Q: The site on this target features a cysteine set between two prolines in a loop. The protein is a TusA family sulfurtransferase from a Nitrospirota bacterium, with this sequence: MDDPNAHPPAATLDVLGRPCPYPIVLIKKEMEKLPAGATLKILCDSEITVEEVIPHYCEKKGYPFKAFRPKEEGQWEVYIEKK

The binder is a nanobody that starts as: QVQLVETGGGLVQPGGSLRLSCAASGFDLEFIGIGWARQVPGKGLEWVSYISSRGRTRYQDSVKGRFTISRDNAKSTVYLQMNSLKPEDTAVYYCATVFSAFGEDLEAGSWGQGTQVTVSS

Backbone model:
């Protein structure tokens, strides 16, 4: 995924404030609902979720992903494309 | 429902061995790091061991060479093999999902209810 803003996301999932392992539980549930080619946007404040959990899950599934850190510290926007 | 359940505790003589199990349900263990912490009588809670989602391990210095953490993702279980047990290992042992990959910096997300290990002659 070279440009996550090239397509609007099909869904946005807010997992801010959710402790491990709940973000990945919710991400998996949301991804299961999406058709191939759709992108999920995730709002997350867990460094380990963004830097270890999501990459591991996406590697296993073959899903491209990209994480951005907006202006506010401690929050990420993550985009996962379902293949 | 996210749940962690510890088993395998008990009474053992010094020099003995126990294997603790941490059974996970409600989430996919494959993507999650797991730590073991213990509550030693008269002291606070301390981290003992950690295994990352990718299998990297860390140990408190006092247990290195005696304890081994491992994971079996197909069974949704993390193990702590405890050999050459000493009276100072007596504690309630808890497993937890963890945010950080390192000992002093580990932060728990979800905790189990604990299993008692008692090392006494």
């Amino acid at each position: 995924m070279d440009d996550p803003n090239a397509h609007p996301p099909a869904a946005t999932l807010d997992v801010l404030g959710r402790p491990c392992p709940y973000p990945i539980v919710l991400i998996k549930k949301e991804m299961e609902k999406l058709p191939a080619g759709a992108t999920l946007k995730i709002l997350c404040d867990s460094e380990i979720t963004v830097e270890e959990v999501i990459p591991h899950y996406c590697e296993k599934k073959g899903y491209p992903f990209k994480a951005f850190r907006p202006k506010e510290e401690g929050q990420w926007e993550v985009y996962i494309e379902k293949k | 429902q996210v749940q962690l359940v510890e088993t395998g505790g008990g009474l053992v003589q010094p020099g003995g061995s126990l294997r603790l199990s941490c059974a996970a349900s409600g989430f996919d263990l494959e993507f999650i790091g797991i730590g073991w912490a213990r509550q030693v009588p008269g002291k606070g809670l301390e981290w003992v061991s950690y295994i990352s989602s990718r299998g990297r391990t860390r140990y408190q210095d006092s247990v290195k060479g005696r304890f081994t953490i491992s994971r079996d993702n197909a069974k949704s279980t993390v193990y702590l093999q405890m050999n050459s047990l000493k009276p100072e290992d007596t504690a309630v042992y808890y497993c937890a999902t963890v945010f950080s990959a390192f000992g002093e910096d580990l932060e728990a997300g979800s905790w189990g209810q604990g299993t008692q290990v008692t090392v006494s002659s």

How do they meet?

A: The binder's CDR1, CDR3 and framework Val2 gather around target Cys20 and Pro21, while CDR1 and CDR2 reach the neighbouring helices. Numbering is sequential along each chain, not by an antibody scheme. All structures and effects on binding here are a model's predictions, plausible guesses rather than measurements.

Q: What does Ser53Thr do in CDR2?

A: Ser53 only brushes target Glu52 and His56. The mutation is expected to hurt relative to the start. No reliable pose emerges, though the extra methyl group may fit poorly against the helix.

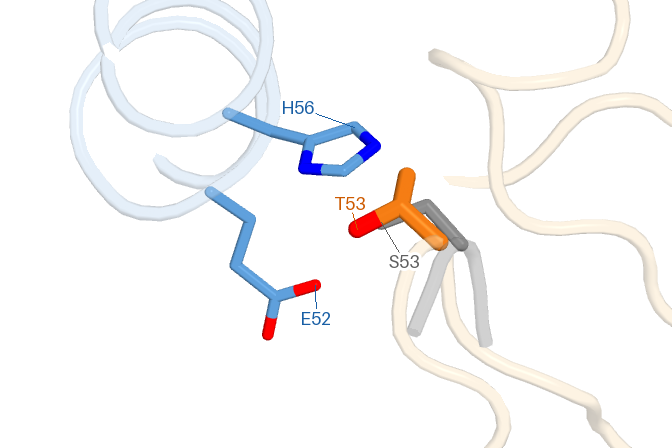
Ser53Thr beside target Glu52 and His56, with the old side chain gray, the new one orange and target residues blue. Each close-up shows one of several predicted models, with close polar atoms joined by dashes; the discussion ignores those that don't recur across predictions.

Q: And Asp28Trp, in CDR1?

A: Asp28 forms a salt bridge with target Lys28. With tryptophan, the design is predicted to bind more weakly. Its placement is uncertain, but a neutral ring cannot preserve the charge pair.

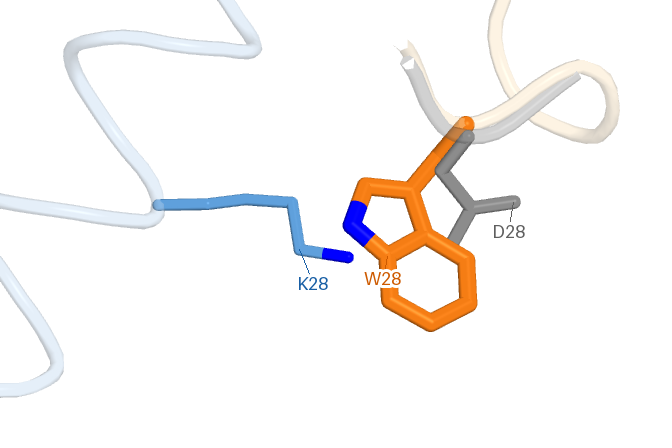
Asp28Trp, overlaid on the earlier pose, near target Lys28.

Q: What about the smaller Asp28Leu?

A: This replaces the same partner of target Lys28, and is predicted to destabilize the complex. The pose is again unresolved. Since both sizes fare poorly, lost charge is a likelier cause than bulk.

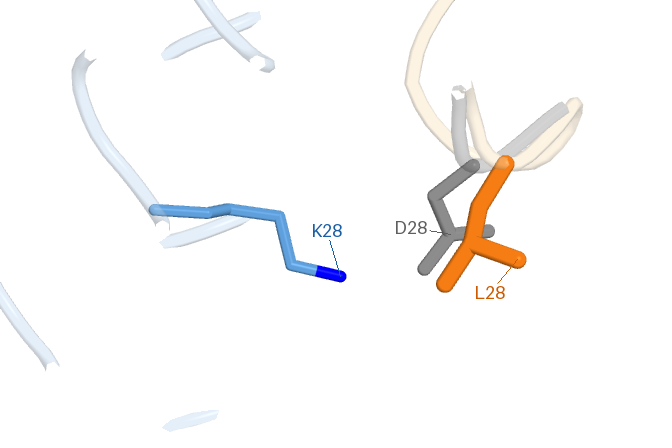
Asp28Leu, overlaid on the earlier pose, near target Lys28.

Q: How does Phe27Leu fare next door?

A: Phe27 rests against target Pro21. The variant is less likely to bind, by the model, so the start remains the incumbent. No dependable contacts emerge, but aromatic rings stack well on proline, which leucine may not reproduce.

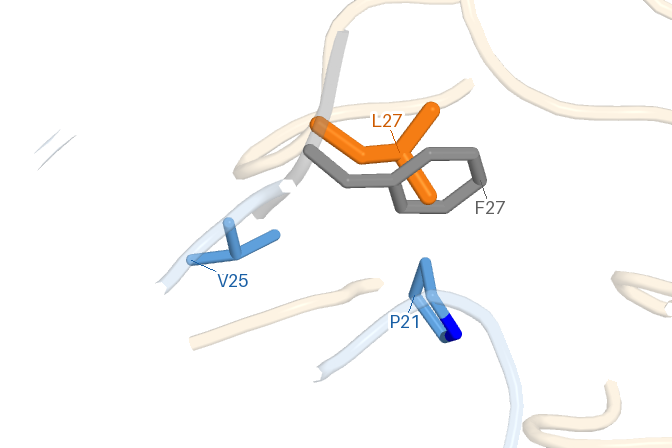
Phe27Leu with target Pro21 and Val25.

Q: What comes of Tyr50Phe + Phe99Ile?

A: Tyr50 in CDR2 grazes target Ile48 and Glu52, and Phe99 in CDR3 lies against target Cys20. The modelled interface improves, making this the incumbent. Phe50 has no lasting contact, while Ile99 touches both Cys20 and Ile48. That added hydrophobic contact may help, but neither mutation can be credited alone.

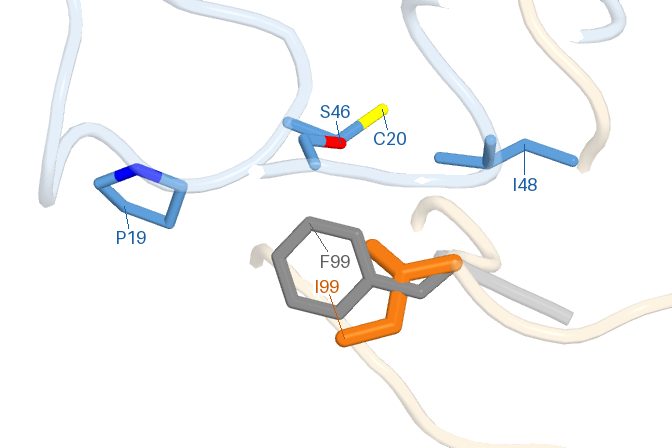
Phe99Ile among target Pro19, Cys20, Ser46 and Ile48.

Q: On that background, what about Asp28Asn + Thr97Tyr?

A: Asp28 pairs with target Lys28, while Thr97 in CDR3 hydrogen-bonds to the backbone of target Cys20 and touches Pro21. The pair is expected to hurt badly, and the model cannot place the binder with confidence. Lost charge, a bulky ring crowding the loop, or both could be responsible.

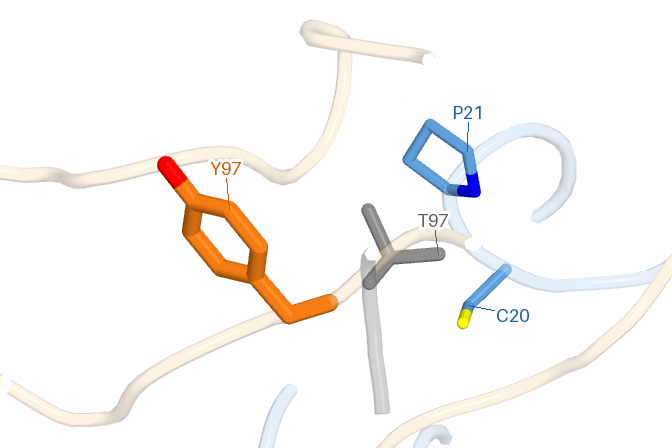
Thr97Tyr with target Cys20 and Pro21.

Q: What does Ser53Asn do?

A: In the incumbent, Ser53 hydrogen-bonds to target Glu52 and His56. Predicted binding is far weaker with asparagine. There is no trustworthy pose, but serine's short reach may suit those bonds better.

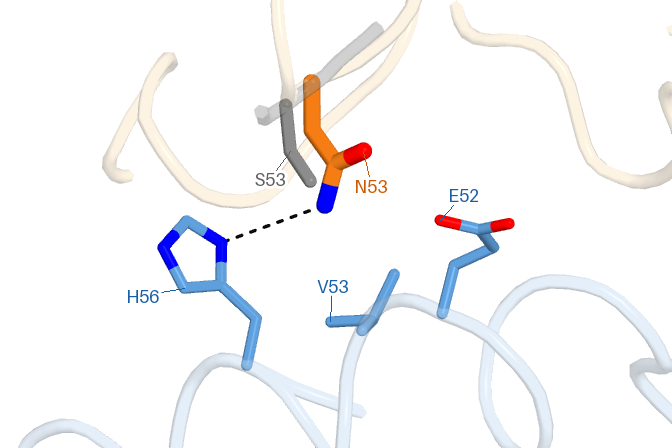
Ser53Asn beside target Glu52, Val53 and His56.

Q: And Asp105Ser, in CDR3?

A: Asp105 has no persistent contact with the target. The mutation is expected to help and is carried forward. Serine makes no steady contact either, so the contacts do not explain the gain.

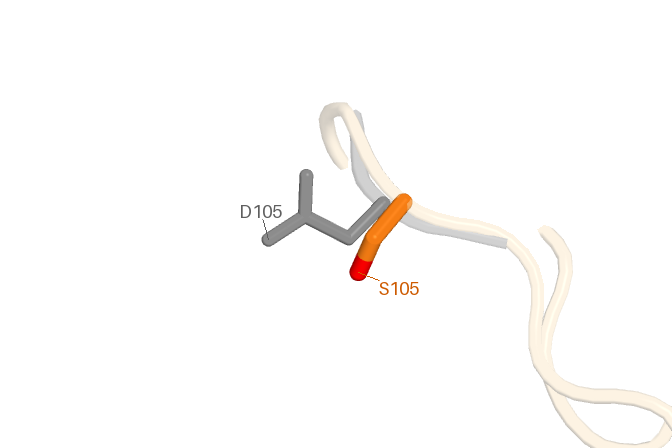
Asp105Ser, with no target residue close enough to draw.

Q: What happens with Ile99Glu?

A: By now Ile99 only skims target Cys20 and Ile48. The variant is predicted to bind far more tightly and becomes the incumbent. Glu99 hydrogen-bonds to the Cys20 backbone and to target Ser46. Its carboxylate probably satisfies hydrogen-bond donors in these loops, which neither the phenylalanine nor the isoleucine side chain can do.

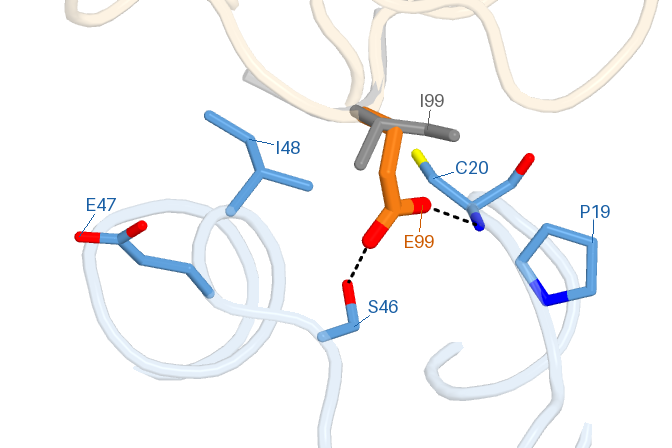
Ile99Glu among target Pro19, Cys20, Ser46, Glu47 and Ile48.

Q: How about Glu30Leu + Glu99Ala?

A: Glu30 in CDR1 lies along target Lys60 in a salt bridge, and Glu99 holds the bonds just described. The modelled interface deteriorates sharply, leaving no convincing pose. Neither replacement can make those polar interactions, which probably explains the loss, though their shares cannot be separated.

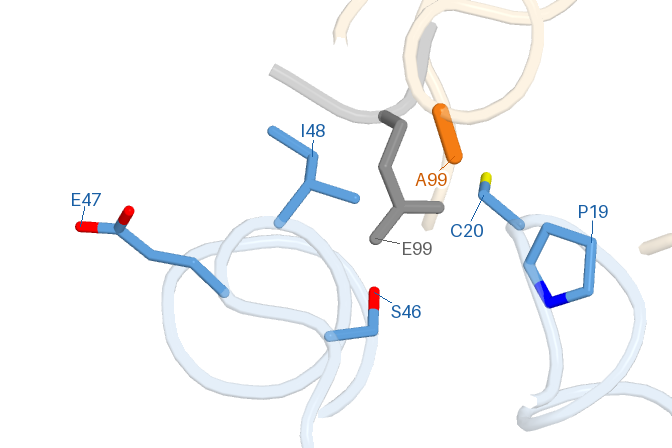
Glu99Ala, overlaid on the earlier pose, with target Pro19, Cys20, Ser46, Glu47 and Ile48.

Q: What does Gly26Leu + Phe31Met do to CDR1?

A: Gly26 just reaches target Val25, while Phe31 nestles against target His56, Tyr57 and Lys60. By the model, this variant is much less likely to bind. Leu26 still only grazes Val25, and Met31 keeps His56 and Tyr57 but loses Lys60. Binder Ser53 and Arg54 lose their hydrogen bond and packing with His56, although binder Ser110 gains a bond between its backbone and that of target Cys20. The ring may help seat the binder on this helix, but losing glycine's flexibility could also matter.

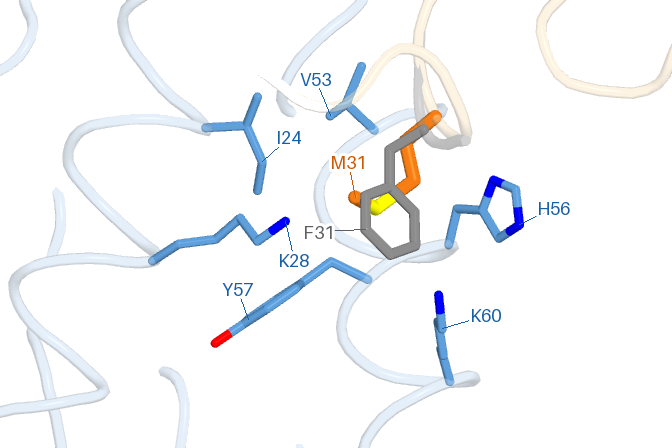
Phe31Met among target Ile24, Lys28, Val53, His56, Tyr57 and Lys60.

Q: What does Ser53Asn do now that the binder carries Glu99 and Ser105?

A: Ser53 still bonds to target Glu52 and His56. The mutation is expected to hurt, though less severely than before. Asn53 bonds to His56 and the backbone of Glu52, so the partners remain, but the longer side chain may meet them less comfortably.

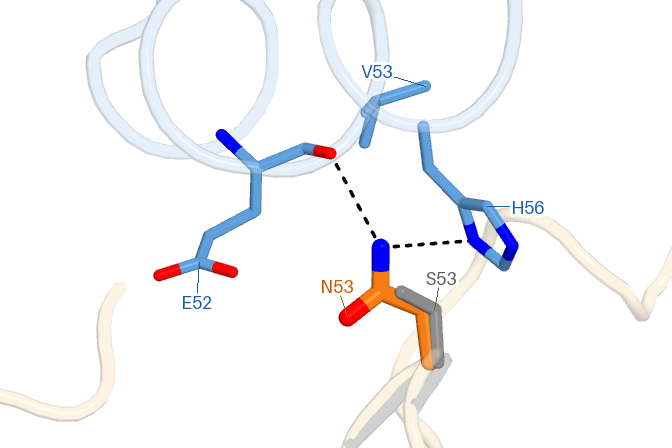
Ser53Asn with target Glu52, Val53 and His56.

Q: And Glu30Asn + Ser53Asp?

A: Glu30 pairs with target Lys60, and Ser53 bonds to target Glu52 and His56. Together the mutations are predicted to destabilize the complex greatly. The new contacts are uncertain. Plausibly, Asn30 gives up a charge attraction while Asp53 is repelled by Glu52, but this trial isolates neither.

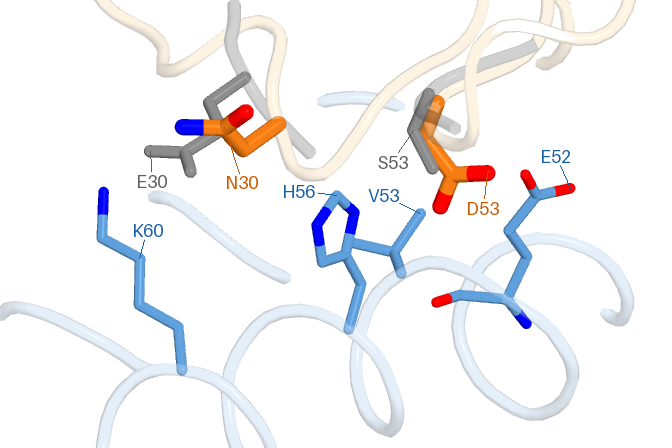
Glu30Asn + Ser53Asp, overlaid on the earlier pose, with target Glu52, Val53, His56 and Lys60.

Q: What about Ala101Ile, in CDR3?

A: Ala101 makes no sustained contact with the target. Tighter binding is predicted, and the mutation joins the incumbent. Ile101 finds no regular partner either, leaving the reason unclear.

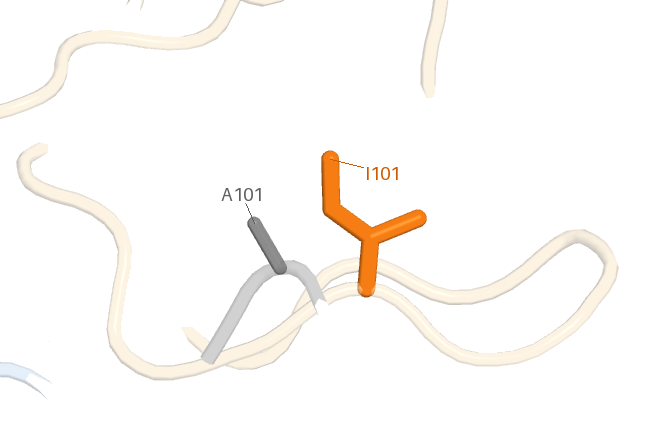
Ala101Ile, with no target residue near enough to show.

Q: How does Phe27Leu fare in this incumbent?

A: Phe27 still sits on target Pro21. Here the modelled interface deteriorates greatly. Leu27 keeps that contact, and binder Glu30 gains a backbone hydrogen bond to target His56. However, binder Ile32 loses target Val53, and binder Ser53 loses its bond to target Glu52. The ring may therefore help position the binder beyond its own contact.

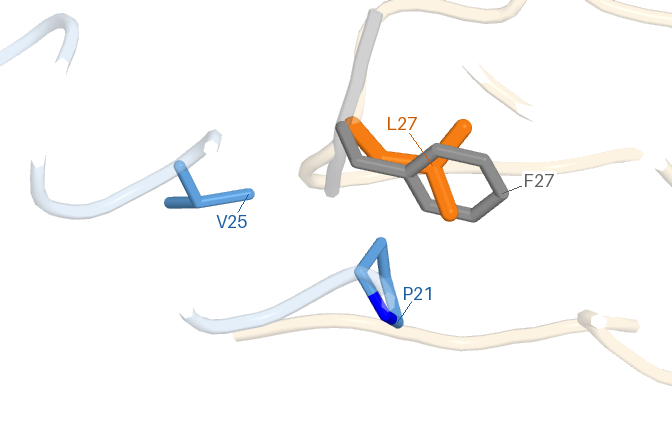
Phe27Leu beside target Pro21 and Val25.

Q: What does Phe31Glu do?

A: Phe31 lies against target His56, Tyr57 and Lys60. The variant is predicted to bind much more weakly. Glu31 forms salt bridges with target Lys28 and Lys60, and binder Ser110 gains a bond to the target's Cys20 backbone. Yet the packing against His56 and Tyr57 disappears, as does the bond from binder Ser53 to His56. Exposed charge pairs apparently cannot repay the loss of the ring's fit.

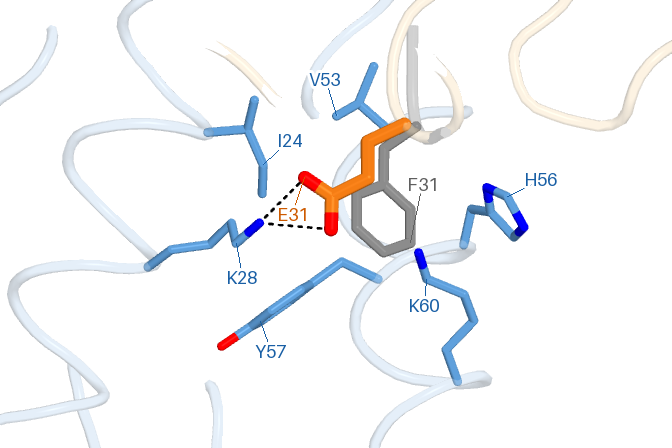
Phe31Glu among target Ile24, Lys28, Val53, His56, Tyr57 and Lys60.

Q: Which design comes out best overall?

A: The one carrying Tyr50Phe + Phe99Glu + Ala101Ile + Asp105Ser. It has a confidently modelled interface and is predicted to bind far more tightly than the start: QVQLVETGGGLVQPGGSLRLSCAASGFDLEFIGIGWARQVPGKGLEWVSFISSRGRTRYQDSVKGRFTISRDNAKSTVYLQMNSLKPEDTAVYYCATVESIFGESLEAGSWGQGTQVTVSS

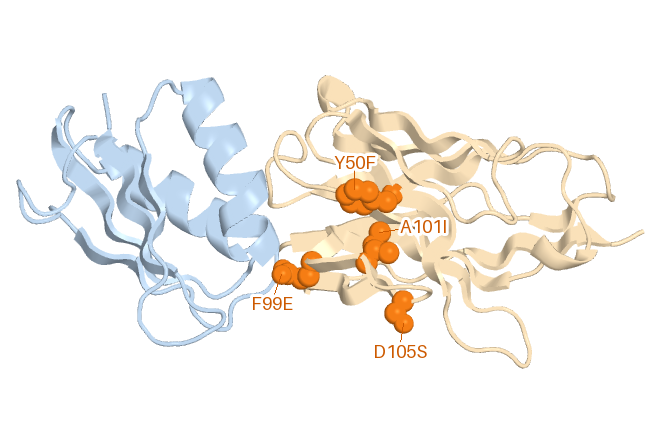
The final complex, with the target pale blue, the binder pale orange and side chains that differ from the start as orange spheres.

Q: So what does this target want from a binder?

A: At the cysteine loop, the predictions favor hydrogen bonds surrounded by nonpolar packing. Binder Thr97 and Glu99 bond to the target's Cys20 backbone, and Glu99, the source of the largest predicted gain, also reaches target Ser46. Binder Val2, Phe27 and Ile32 cover target Pro21.

Along the helices, they favor an aromatic ring at binder position 31 against target His56, Tyr57 and Lys60, and a small serine at binder position 53 for target Glu52 and His56. Complementary charges complete the interface: binder Asp28 and Glu30 meet target Lys28 and Lys60, and binder Arg54 meets target Glu52 and Glu59. Among the binder's residues, Val2, Ile32 and Arg54 are never varied, and Glu30 and Thr97 change only alongside other mutations, so their requirements are less certain. Ile101 and Ser105 are favored without a clear structural reason.

The predictions argue against removing the binder's acids opposite the lysines, enlarging Ser53, or replacing the rings of Phe27 and Phe31, even when the substitute keeps a contact or adds salt bridges.